# Designing a minibinder for a Streptomyces HxlR-type protein

The target is an HxlR-type helix-turn-helix domain-containing protein from Streptomyces, and the binder is an 89-residue miniprotein that meets a mostly helical patch on its surface. The structures and binding effects described here all come from prediction rather than measurement.

Target sequence: MQRMADRPIAKVLDTLSRRWSIPVIYAVAEGRCRFNDLHRHLEGINHKVLIETVYRLQRDGYLDGPLTAPGGRGRTEAPPYALTGLGWQLWGLIEDIDKWSKEREQYLVRAPAEFDRLAR

Starting binder: MSEREVVNGVYDVASEVRYQVLKKAKNEEEGLEIMRKIAKKNGIPDEVVEVVARGVRKYYASKEKGALAFARALKSAVKDYEAEELAKQ

Co-folded model of the target and the binder:
């Protein structure tokens, strides 16, 4: 019997729930392919968190690039960061969720407010 | 070739196609030529090439420019392909 924690959906949701995973995926999808460019683009992220986020995305199969790249990639060396085929598919799912949620923003805001009001 | 294998193939080549087309192509014709050259180099099956080509055409038909616009065009081509395959069932 497969536990919920072992199911593929749980693994995907773990990735998506991390604060910086989606922003990094989007930045790379936009063509930001160097560690320092990612760091500058992602306002508020520190170096350690960016290193960890990139490493986990690589480990999970969504991102290619150097394994220990604290912004040292020059113009003429190691391959840039890029989404894998799996990473592009995940990006597409994120785009669909983003579109769905934006179109329903009023309902998403209203439902918890109504619940909290009635639960008093 | 299964629908899933085609979709995976499109996305496997997406980063290189996007990069080279945006860097080098002046128009749709050049974009398609660059895409076909990359596909040949990587041994990409014809079924996958056709979906990628539709994405390139969609990109140039849109008013949007840039990396995300290209990615959305490819995604749209994949979605069209998936809908066509579903209709065959």
């Amino acid at each position: 019997m497969q536990r919920m924690a072992d199911r593929p959906i749980a693994k995907v949701l773990d990735t998506l729930s991390r604060r910086w995973s989606i922003p990094v995926i989007y930045a790379v999808a936009e063509g930001r392919c160097r560690f320092n460019d990612l760091h500058r683009h992602l306002e508020g992220i520190n170096h350690k968190v960016l290193i960890e986020t990139v490493y986990r995305l690589q480990r999970d199969g969504y991102l290619d690039g150097p394994l220990t790249a604290p912004g040292g990639r020059g113009r003429t060396e190691a391959p840039p960061y890029a989404l894998t085929g799996l990473g592009w598919q995940l990006w597409g799912l994120i785009e669909d969720i983003d579109k769905w949620s934006k179109e329903r923003e009023q309902y998403l805001v209203r439902a918890p407010a109504e619940f909290d009001r009635l639960a008093r | 070739m299964s629908e899933r294998e085609v979709v995976n193939g499109v996305y496997d080549v997406a980063s290189e196609v996007r990069y080279q087309v945006l860097k080098k192509a002046k128009n749709e014709e050049e974009g398609l030529e660059i895409m076909r050259k990359i596909a040949k180099k990587n041994g990409i099956p014809d079924e996958v090439v056709e979906v990628v080509a539709r994405g390139v055409r969609k990109y140039y038909a849109s008013k949007e420019k840039g990396a995300l616009a290209f990615a959305r065009a490819l995604k749209s081509a994949v979605k069209d392909y998936e809908a066509e395959e579903l209709a065959k069932q």

The target site comprises Y26, A29 and E30, the loop residues A82 and L83, and a helical stretch presenting G85, W88, Q89, W91, G92, E95 and D96. The binder faces it with helices 1 and 4. Each mutant is built from the best design so far and compared with it.

## The two binder helices

Q: Binder S15, in helix 1, hydrogen-bonds to target W88 and the L83 backbone. Binder R72, in helix 4, rests on target W91 and forms a salt bridge with E95. If we introduce S to M at position 15 and R to V at position 72, should we expect improvement?

A: No, expect a steep decline. The mutant has no reliable modelled pose and is set aside. Losing these polar interactions may be responsible, but the two substitutions cannot be judged separately.

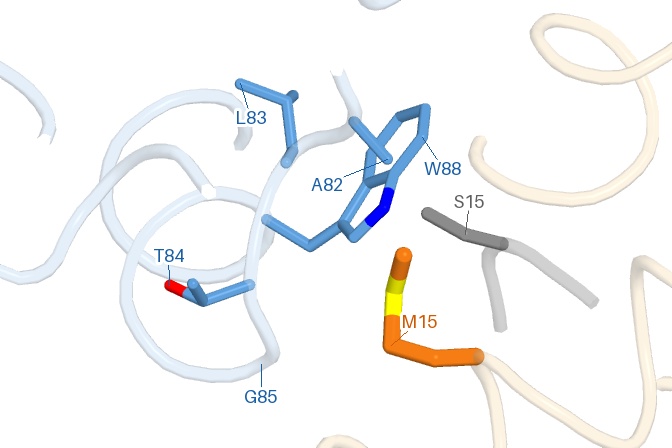
S to M at binder position 15 near target L83 and W88, with the old side chain gray, the new one orange and target residues blue. Each close-up shows one of several predicted models, with close polar atoms joined by dashes; only those that persist from model to model count as bonds in the text.

Q: Binder A71, in helix 4, lies against target W88 and W91. Does A to M at position 71 give better predicted affinity?

A: Yes, better affinity is predicted, and M71 is carried forward. It touches the same tryptophans, and its long, flexible, nonpolar side chain probably covers their rings more fully. Binder R18 gains a hydrogen bond to the target's A29 backbone and binder L68 reaches Y26, while binder S15 and K75 lose their bonds to the target backbone.

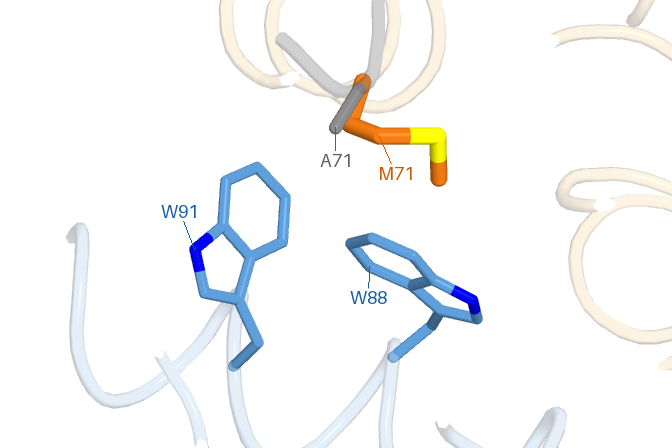
A to M at binder position 71, with target W88 and W91.

## Along helix 1

Q: Binder D12 only grazes target G85. Is the mutant with D to E at position 12 expected to keep, gain or lose binding?

A: It is likely to keep it, and D12 stays. The longer glutamate finds no lasting partner, which suggests that this position contributes little.

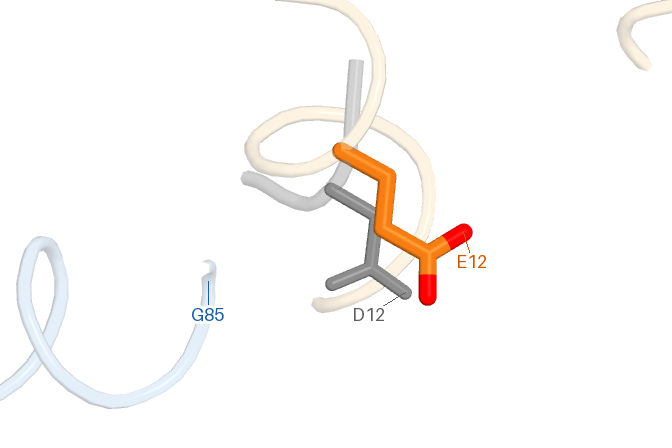
D to E at binder position 12, with target G85.

Q: Binder V7 brushes target Q89, while binder R18 bonds to the A29 backbone and leans on W88. With V to F at position 7 and R to M at position 18, should the binder improve?

A: No, expect no meaningful change, so neither is kept. F7 settles against Q89, but M18 has no side-chain donor for the hydrogen bond and hardly reaches W88. A gain and a loss may cancel, or both may be minor.

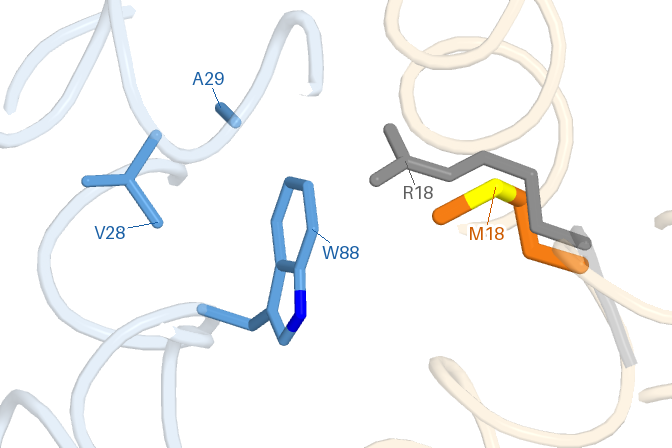
R to M at binder position 18, with target V28, A29 and W88.

Q: Binder R18 therefore still contacts target A29 and W88. Does R to Q at position 18 alone raise the predicted affinity?

A: Yes, the prediction is for better affinity, and Q18 joins M71. Glutamine keeps the A29 backbone bond, though its own contact with W88 drops away in this model. Binder A14 now meets W88, and binder S15 regains its bond to the L83 backbone. A shorter, neutral hydrogen-bond donor may let helix 1 sit more snugly.

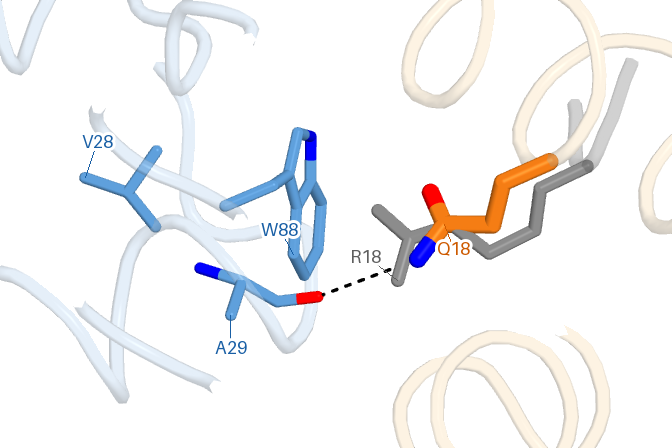
R to Q at binder position 18, with target V28, A29 and W88.

## Around W88 and E30

Q: Binder L68, in helix 4, nestles among target Y26, A29, E30 and W91. Should L to F at position 68 keep, gain or lose binding?

A: It is likely to lose a great deal, so L68 stays. Phenylalanine touches the same residues, but binder A14, A67 and K75 lose their packing on W88, E30 and W91, respectively. The rigid ring may be too bulky here, propping the surfaces apart.

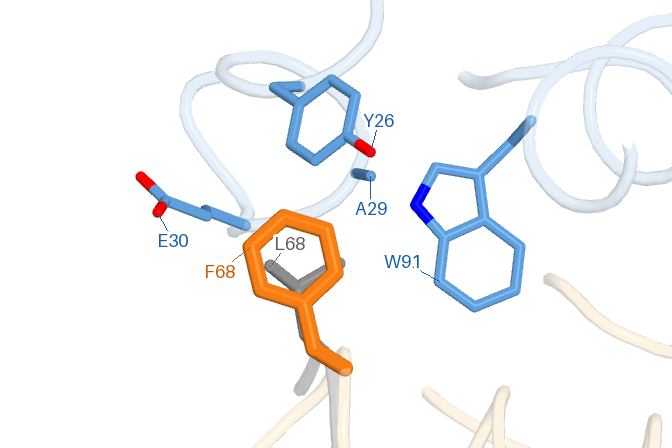
L to F at binder position 68, with target Y26, A29, E30 and W91.

Q: Binder S15 bonds to target L83 and W88, and binder M71 covers W88 and W91. If we introduce S to D at position 15 and M to A at position 71, should we expect improvement?

A: No, expect a decline, and the pair is dropped. D15 touches W88 without either of serine's hydrogen bonds, while A71 still contacts both tryptophans. Undoing the earlier methionine gain plausibly costs something, so aspartate's share is uncertain.

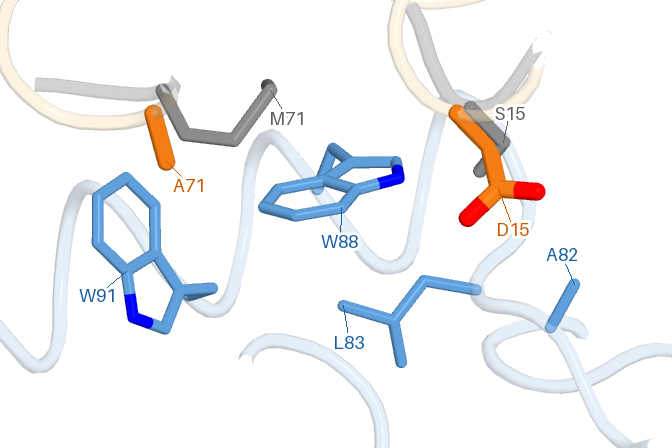
S to D at binder position 15 and M to A at position 71, with target A82, L83, W88 and W91.

Q: Binder Y11, in helix 1, spreads over target G85, W88 and Q89. Does Y to N at position 11 give better affinity than the best design so far?

A: No, far poorer affinity is predicted, and Y11 remains. Asparagine reaches only Q89. Binder A67 picks up W88, but binder N8 loses its hydrogen bond to Q89, A14 leaves W88, and S15 loses its L83 bond. Tyrosine's broad ring probably seats helix 1, using the room left by the target's glycine.

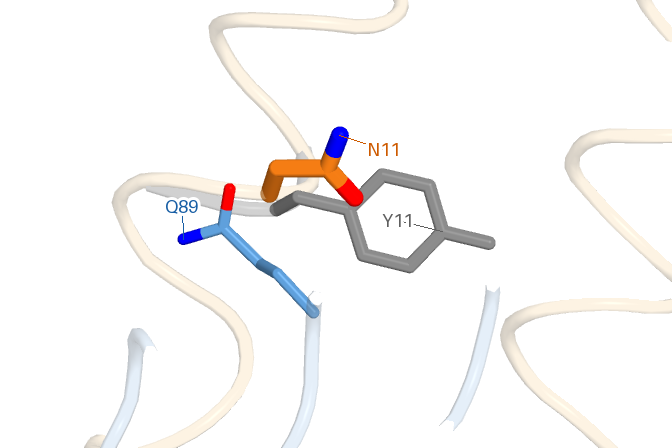
Y to N at binder position 11 beside target Q89, with the old binder superimposed on the new pose.

Q: Binder A67, in helix 4, sits against target E30. Is A to E at position 67 expected to keep, gain or lose binding?

A: It is likely to keep it, and the substitution is not adopted. E67 still touches E30. Neighbouring acids might be expected to repel, but perhaps the carboxylates can turn toward solvent.

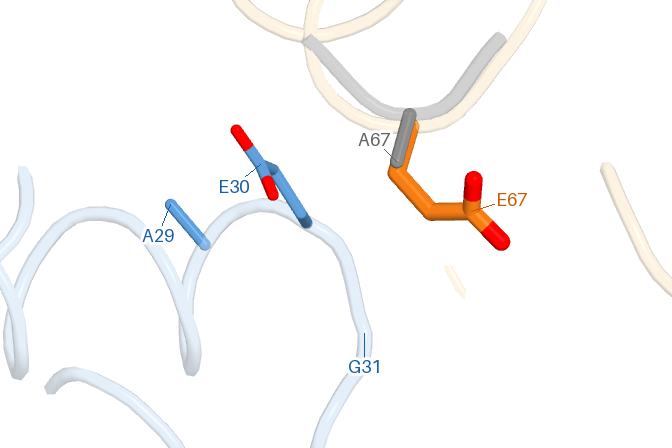
A to E at binder position 67, with target A29, E30 and G31.

Q: Binder Y11 still covers target G85, W88 and Q89. If we introduce Y to R at position 11, should the binder improve?

A: No, expect a large decline. No dependable pose emerges, and the mutant is discarded. Arginine is long enough, but its flexible, charged side chain is presumably a poor replacement for a broad aromatic face.

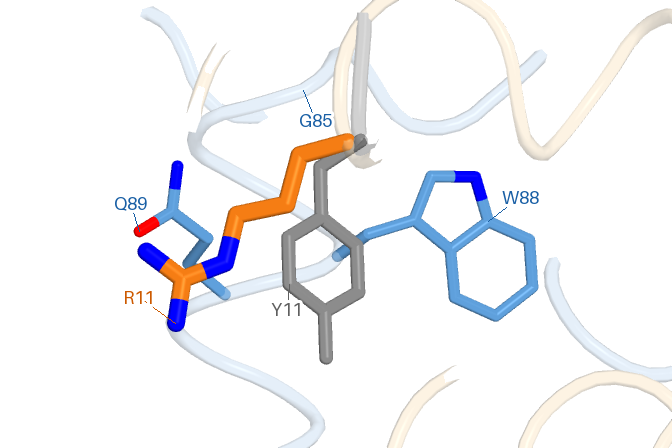
Y to R at binder position 11 with target G85, W88 and Q89, the mutant overlaid on the earlier design's pose.

Q: Binder S15 has its hydrogen bonds to target W88 and the L83 backbone. Does S to L at position 15 give better predicted affinity?

A: No, the computed affinity is much poorer, so serine stays. Leucine touches W88 but forms neither bond. Binder K75 gains a salt bridge to E95, while binder A14, A67 and L68 lose touch with W88, E30 and Y26, respectively. A larger side chain without the hydroxyl seems to unsettle both helices.

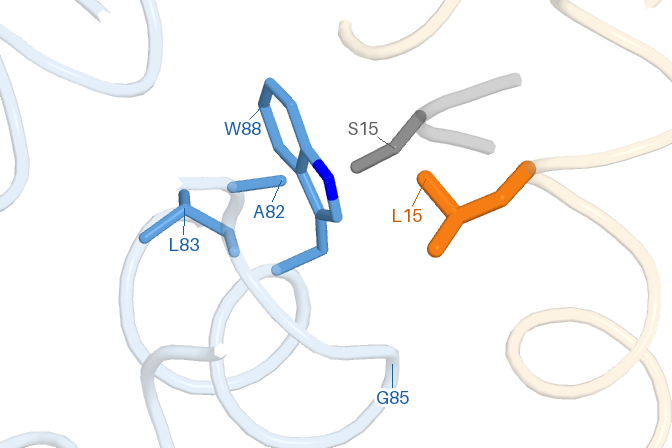
S to L at binder position 15, with target A82, L83, G85 and W88.

## Helix 4 and a binder loop

Q: Binder K79, in helix 4, forms a salt bridge with target D96. Will K to M at position 79 keep, gain or lose predicted binding?

A: It is likely to keep it, and K79 is retained. Methionine makes no stable target contact, so the bridge appears dispensable, perhaps because water weakens exposed charge pairs and binder K75 also pairs with D96.

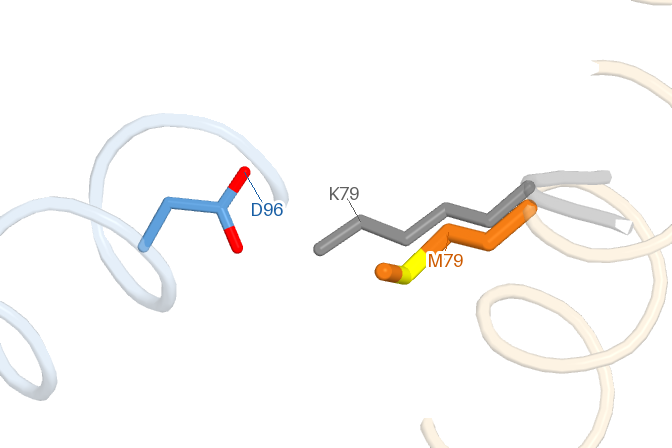
K to M at binder position 79, with target D96.

Q: Binder I44 lies in a loop with no persistent target contact, and binder A67 touches target E30. If we introduce I to K at position 44 and A to P at position 67, should we expect improvement?

A: Yes, improvement is expected, and both are carried forward. K44 also makes no persistent contact, and P67 still meets E30, so the contacts do not explain the gain. Proline might steady the start of helix 4, but neither substitution can be credited alone.

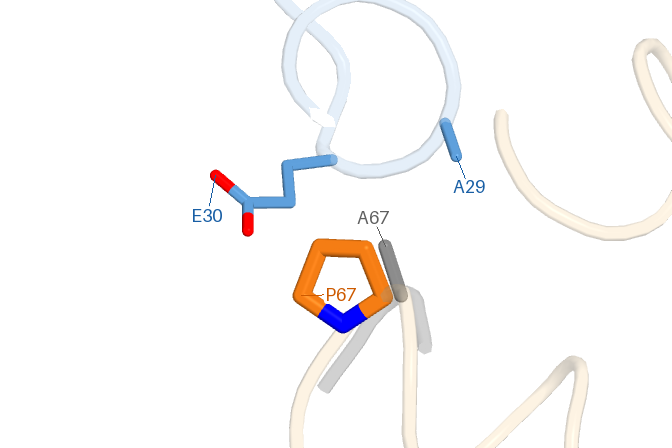
A to P at binder position 67, with target A29 and E30.

## Facing G85, W88 and E95

Q: Binder S15 still bonds to target W88 and the L83 backbone. Does S to I at position 15 give better affinity than the best design so far?

A: No, much poorer affinity is predicted, and S15 remains. Isoleucine presses against T84 and W88 without hydrogen bonding. Binder L68 gains W88 and binder K75 gains bonds to the G92 backbone and E95, but binder A14 and Q18 lose their target contacts, including the A29 bond. As with leucine, extra bulk probably displaces helix 1.

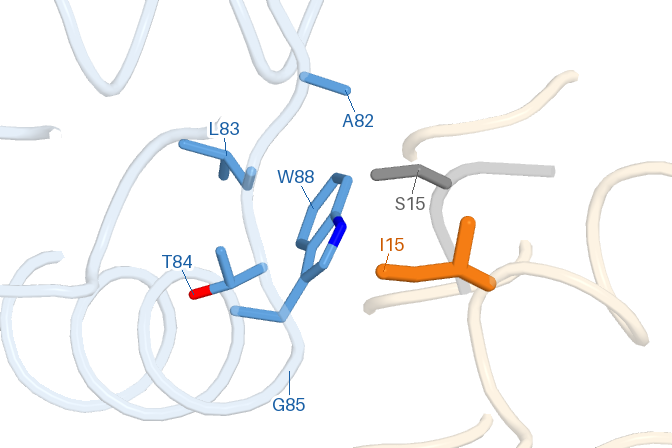
S to I at binder position 15, with target L83, T84, G85 and W88.

Q: Binder Y11 lies across target G85, W88 and Q89. Is Y to H at position 11 expected to keep, gain or lose binding?

A: It is likely to lose heavily, so tyrosine stays. Histidine, like asparagine, contacts only Q89. Aromatic character alone seems insufficient, as this smaller, more polar ring leaves G85 and W88 untouched.

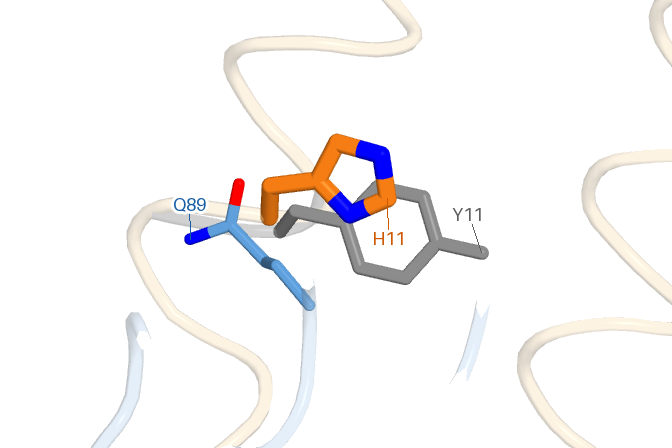
Y to H at binder position 11 beside target Q89, with the old binder superimposed on the new pose.

Q: Binder R72 rests on target W91 and pairs with E95. If we introduce R to E at position 72, should the binder improve?

A: No, expect a sharp decline, and R72 is kept. Glutamate still touches W91 but puts a negative charge beside E95. Binder K75 gains a bond to the G92 backbone, while binder L68 loses Y26. Trading attraction for repulsion is the likely cause, and the earlier valine mutant also lacked this positive charge.

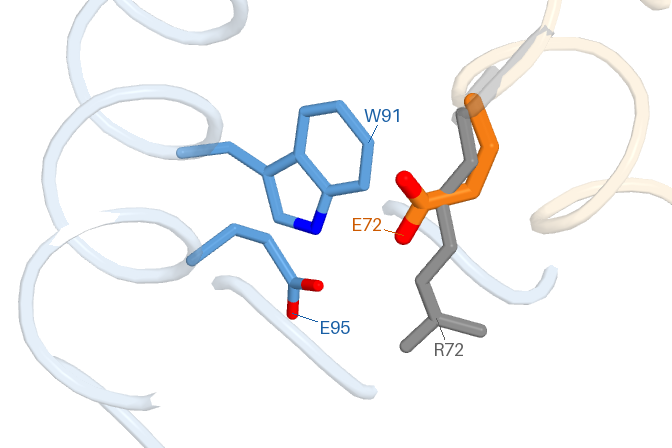
R to E at binder position 72, with target W91 and E95.

## What this target wants

The best design overall carries R to Q at position 18, I to K at position 44, A to P at position 67 and A to M at position 71. It is predicted to bind far better than the starting binder, with a confidently modelled interface.

Final binder: MSEREVVNGVYDVASEVQYQVLKKAKNEEEGLEIMRKIAKKNGKPDEVVEVVARGVRKYYASKEKGPLAFMRALKSAVKDYEAEELAKQ

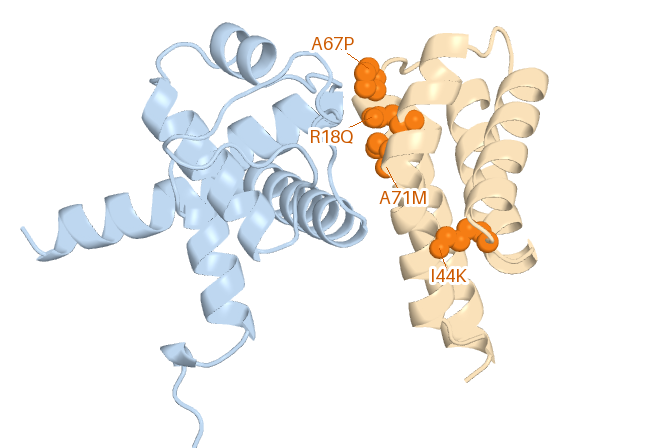
The final complex, with the target pale blue, the binder pale orange and side chains that differ from the start as orange spheres.

The predictions favor a binder built around target W88 and W91. On helix 1, they favor a broad tyrosine at position 11 over G85, W88 and Q89, a small hydrogen-bonding serine at 15, and a neutral glutamine at 18 bonding to the A29 backbone. On helix 4, they favor leucine at 68, flexible nonpolar methionine at 71 across the tryptophans, and positively charged arginine at 72 opposite E95. P67 and K44 are supported only as a pair, while binder positions 12 and 79 tolerate the substitutions tried.

The predictions argue against smaller or charged replacements at binder position 11, bulky hydrophobic residues at 15, phenylalanine at 68, and a negative charge at 72 facing the target's E95.